The surface we set out to cover lay on a DUF2147 domain-containing protein from an Alphaproteobacteria bacterium. It had two parts: a hydrophobic loop and, beside it, strands bearing polar and charged side chains.

Here was the target: MRAFSRLLIALCAVTQSAAAQPGASPEGRWLTERKHGIVEIYRCGADGTLCGRLVWFRIEQGDTNTQGVDLHNPDPARRNRSLCGLVFMTGFKPAAANVWEQGELYDPESGHTYHGTINLQPDGTLRLRGYIGIPLLGESNVWTRHIGPVPPCPNH

And here was the starting minibinder, 92 residues long: SSSGGGGGNLTDEETDELAAQLKEAFRRRDYPELARLLAKALRVYLPPDTSPEAQRAMARAILIYNTPEMSPEDRERVVDRALAAYEASLRQ

The structures and binding effects I describe, however plausible, were all computed rather than measured.

At the start, binder residues T15, L18 and L22 in helix 1, Y45 in helix 2, and M58, A61, I62 and Y65 in helix 3 gathered around the target's loop, I134 to L137. On the strands, binder D16 formed salt bridges with target R127 and R129. Each mutant was compared with the best design so far, its parent, and every mutation was in the binder.

Once N66→R was in helix 3, predicted affinity was higher. The asparagine had hydrogen-bonded to the backbone of target L136. Arginine kept that bond, added one to the G138 backbone and formed a salt bridge with E139. Its reach and charge apparently outweighed both the nearby positive charge of target R129 and the loss of binder A61's contact with target L137. This mutant became the parent.

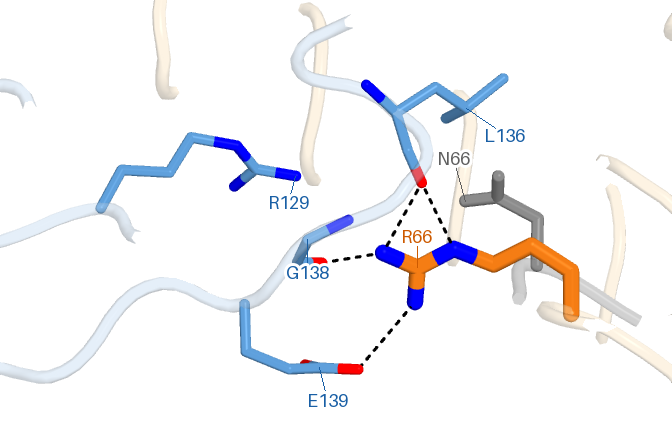
N66→R, with the old side chain in gray, the new in orange, and target R129, L136, G138 and E139 in blue. Throughout, dashed lines are the polar contacts of just the one model drawn; only those that persist from model to model count as bonds in the text.

For I62→Q with R66→L, the model expected binding to fall. It could not place this mutant reliably, so we had only the old contacts to reason from. Glutamine put a polar group where isoleucine had touched target I134, L136 and L137, while leucine could supply neither the arginine's side-chain hydrogen bonds nor its salt bridge.

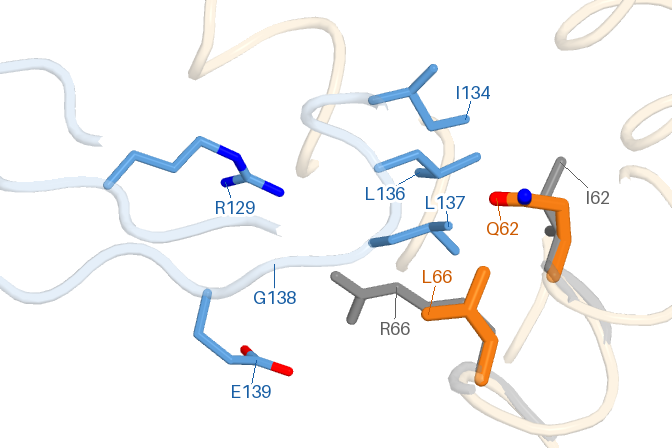
I62→Q and R66→L, laid onto the parent's pose, with target I134, L136, L137 and E139.

Against the same parent, D12→K in helix 1 sharply lowered predicted affinity. Aspartate had hydrogen-bonded to target N119 and rested against R127 and R129. No dependable complex emerged for lysine, but repulsion from those two arginines was a plausible cause.

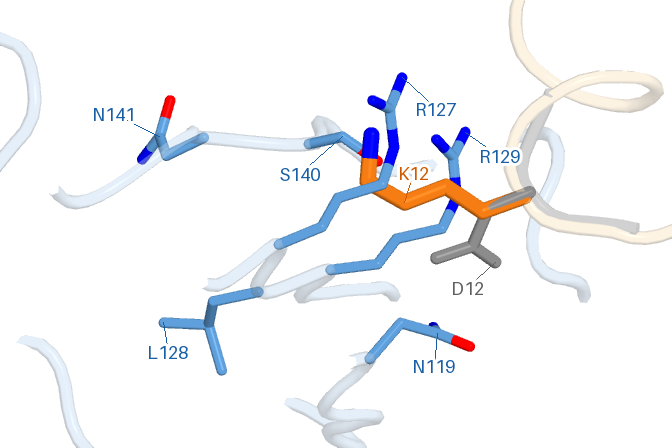
D12→K, laid onto the parent's pose, with target N119, R127 and R129.

With D12→I, P32→D and I62→M in place, computed affinity was higher. Isoleucine gave up the bond to target N119 but lay against T117 and I118 as well as both arginines. Methionine kept target I134 and L136 and let go of L137, while position 32, in helix 2, had no steady contact before or after. Binder D16 also gained a hydrogen bond to target S140, and binder R66 settled against target L136. Better packing may have helped, though no single mutation could be credited. All three went forward.

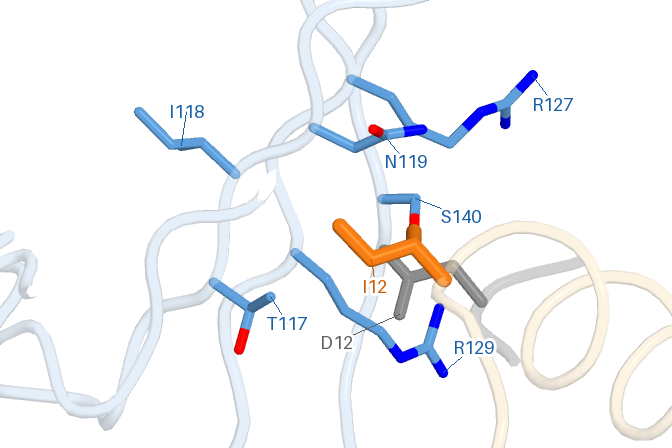
D12→I, with target T117, I118, N119, R127 and R129.

For I12→T, T15→A and Y65→H, the model expected binding to fall steeply, and it found no convincing arrangement. In the parent, I12 had covered the strands, T15 had touched target R129 and P135, and Y65 had lain on target L137 and G138. Each replacement offered less nonpolar surface, which perhaps loosened both halves of the interface.

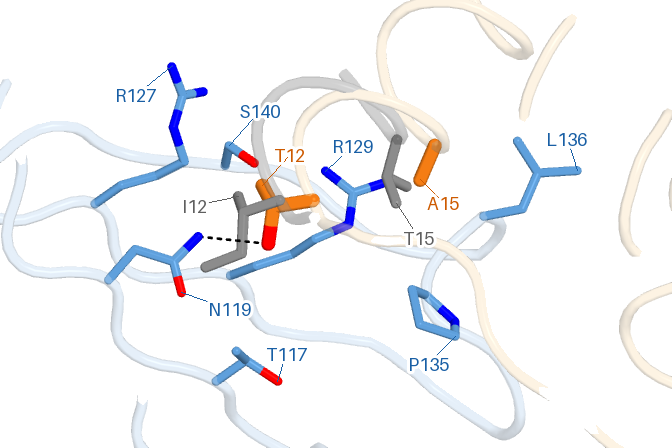
I12→T and T15→A, with target T117, R127, R129 and P135.

Relative to the parent, A41→V, A61→N and R66→K greatly lowered modelled affinity. The alanines, in helices 2 and 3, had only grazed target L136 and L137, respectively. Larger residues might have crowded that loop, and lysine lacked arginine's broad hydrogen-bonding head, but the mutant's placement was too uncertain to tell.

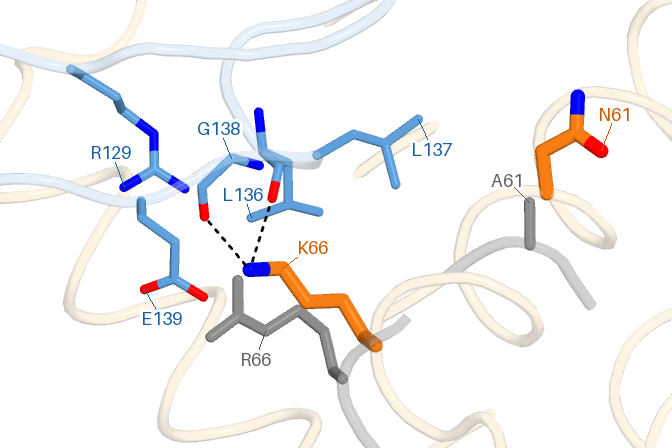
R66→K and A61→N, with target L136, L137, G138 and E139.

Once I64→T and M70→L were in the sequence, predicted affinity was higher. Neither position, one in helix 3 and the other in a loop, touched the target steadily in either design, so the contacts did not explain the gain. Both mutations were kept.

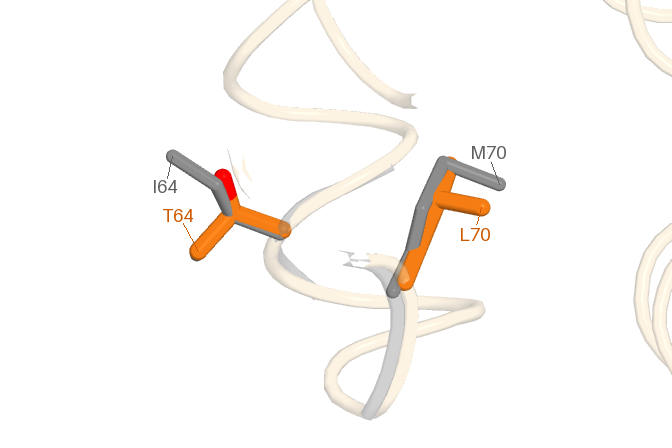
I64→T and M70→L, with the old binder laid onto the new pose and no target residue near enough to draw.

For G5→E, M58→F and Y65→K, binding was expected to drop a long way. Binder G5, in a loop, had just brushed target Q102, and binder M58 had touched target I134. Binder Y65, besides covering target L137 and G138, by now hydrogen-bonded to E139. Losing that ring was a reasonable suspect, but three changes and no trustworthy structure left the question open.

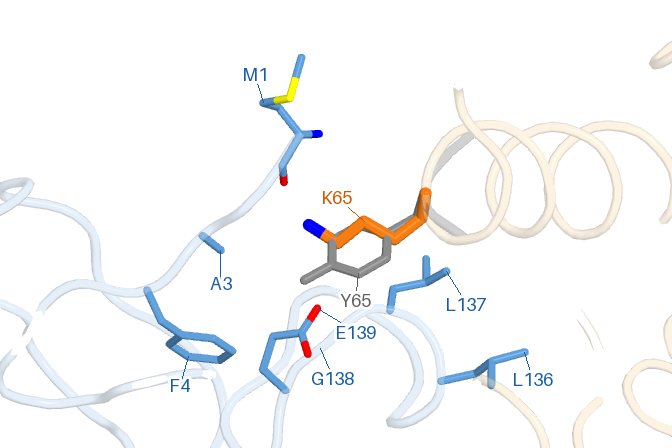
Y65→K, laid onto the parent's pose, with target L137, G138 and E139.

With the parent as baseline, G5→N and D16→T cut predicted affinity severely, leaving the binder's position unresolved. The glycine had offered little contact, whereas D16 had paired with target R127 and R129 and bonded to S140. Neutral threonine could not form those salt bridges, making it the likelier cause.

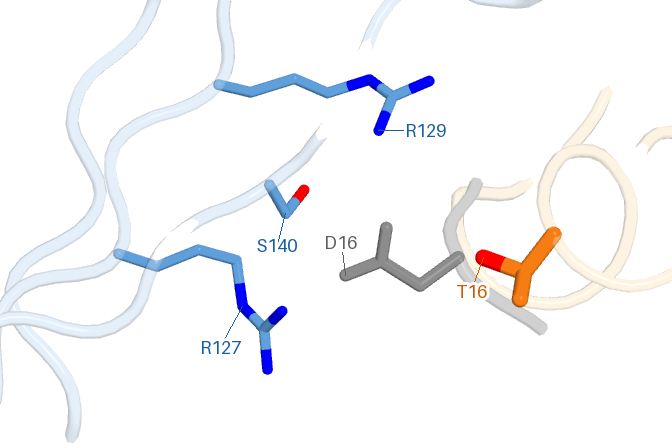
D16→T, with target R127, R129 and S140.

Once I12→D and R66→N had restored two starting residues, computed affinity was much lower. Aspartate regained the bond to target N119 but lost the packing against I118 and R127. Asparagine held only the backbone of target L136, giving up G138 and E139, and binder Y65 lost its own bond to E139. The interface had thinned in two places, and either could have mattered.

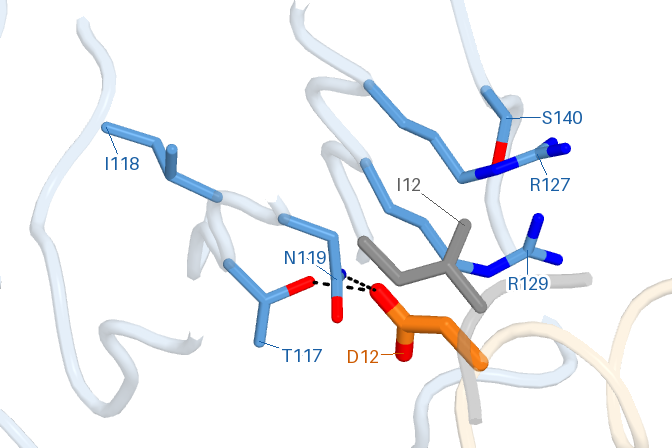
I12→D, with target T117, I118, N119, R127 and R129.

For I12→T with S51→P, the model expected a large fall in binding. Threonine stayed against the target's arginines and bonded to N119, but no longer covered T117 and I118. Binder position 51 made no lasting contact either way, although proline could have constrained its loop, so I could not blame threonine alone.

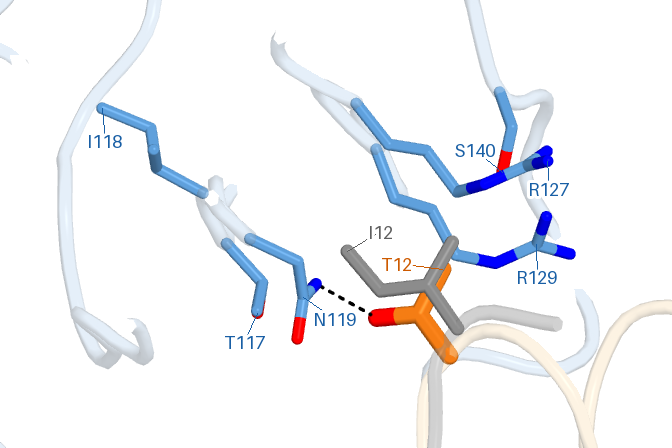
I12→T, with target T117, I118, N119, R127 and R129.

Compared with the parent, I12→N and M62→V raised predicted affinity. Asparagine hydrogen-bonded to the backbones of target T117 and R127, used its own backbone to bond with N119, and nestled against all three and R129. An amide, both donor and acceptor, seemed well matched to these strands. Valine traded target I134 and L136 for L137, which binder A61 also regained, while binder R66 lost its packing against target L136. The pair went forward together.

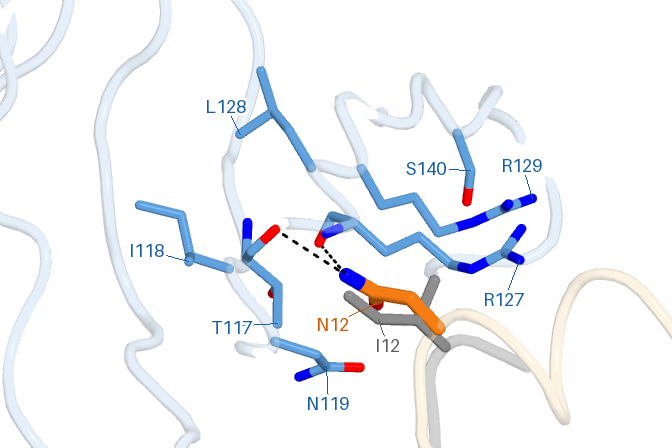
I12→N, with target T117, N119, R127 and R129.

With T11→H in the loop before helix 1, modelled affinity was far lower. Threonine had scarcely reached target N119, whereas histidine leaned on it. Binder N12 gained a hydrogen bond to that same residue, and binder E13 lost its contact with target R127. Such modest shifts did not account for so large a drop.

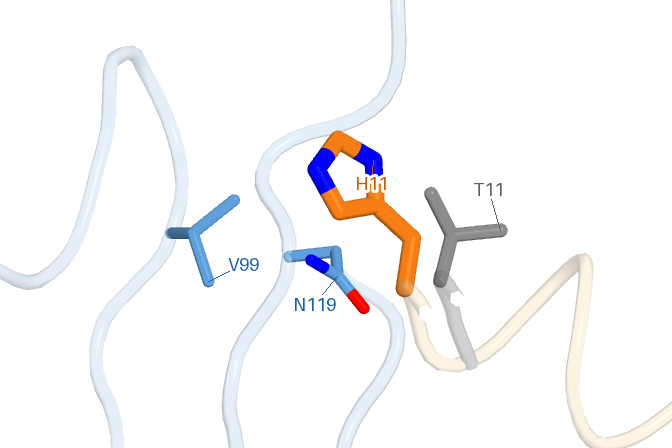
T11→H, with target V99 and N119.

For N12→V, E13→R and D16→K, the model expected binding to fall heavily, and it settled on no reliable complex. Valine had no side-chain hydrogen bonds to offer, and two acidic residues had turned positive beside target R127 and R129, probably replacing attraction with repulsion.

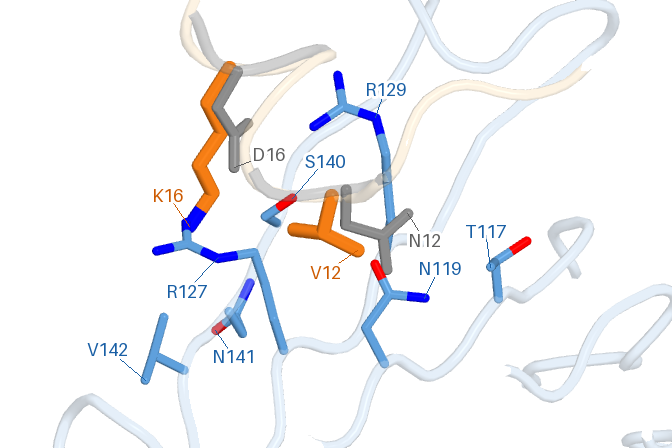
N12→V and D16→K, laid onto the parent's pose, with target T117, R127 and R129.

Against the parent, D16→E and A61→Y strongly reduced predicted affinity. Glutamate preserved the salt bridges and the bond to target S140, and tyrosine still touched target L137. Binder V62 even gained contact with target L136. However, binder N12 lost its backbone-mediated bonds with target T117, R127 and N119, gaining only a side-chain bond to N119. The extra length or bulk may have nudged helix 1 out of position.

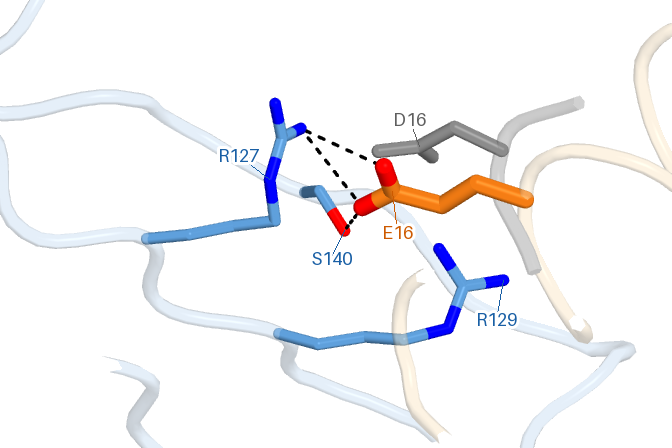
D16→E, with target R127, R129 and S140.

The best design overall was therefore the mutant that introduced I12→N and M62→V. It differed from the start by D12→N, P32→D, I62→V, I64→T, N66→R and M70→L, and was predicted to bind far better, with a confidently modelled interface.

Its sequence was: SSSGGGGGNLTNEETDELAAQLKEAFRRRDYDELARLLAKALRVYLPPDTSPEAQRAMARAVLTYRTPELSPEDRERVVDRALAAYEASLRQ

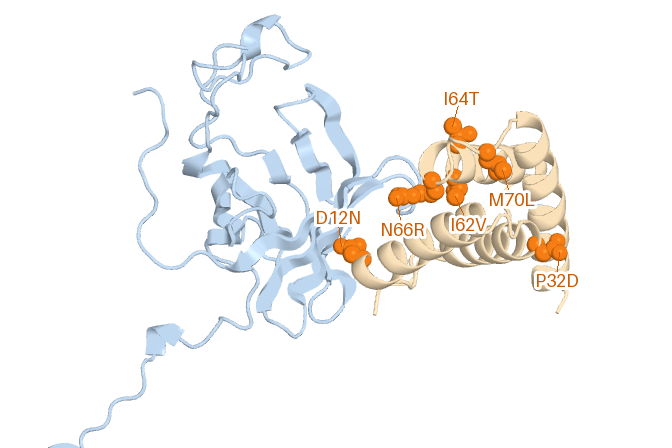
The final complex, with the target in pale blue, the binder in pale orange and side chains that differ from the start as orange spheres.

So what did this target want? Around its hydrophobic loop, the predictions favored a largely nonpolar cradle of binder T15, L18, L22, Y45, M58 and Y65, with a small residue at 61 and a hydrophobic one at 62. On its strands, they favored aspartate at binder position 16, facing the arginines, and at 12 either asparagine for backbone hydrogen bonds or isoleucine for packing. Arginine at binder position 66, reaching the target's backbone and E139, was the only gain traced to a single mutation; the other preferences rested on contacts or combined changes. The predictions argued against positive charge in helix 1 opposite target R127 and R129, against histidine at 11 and, less cleanly, against extra bulk at 16 or 61 and losing the tyrosine at 65.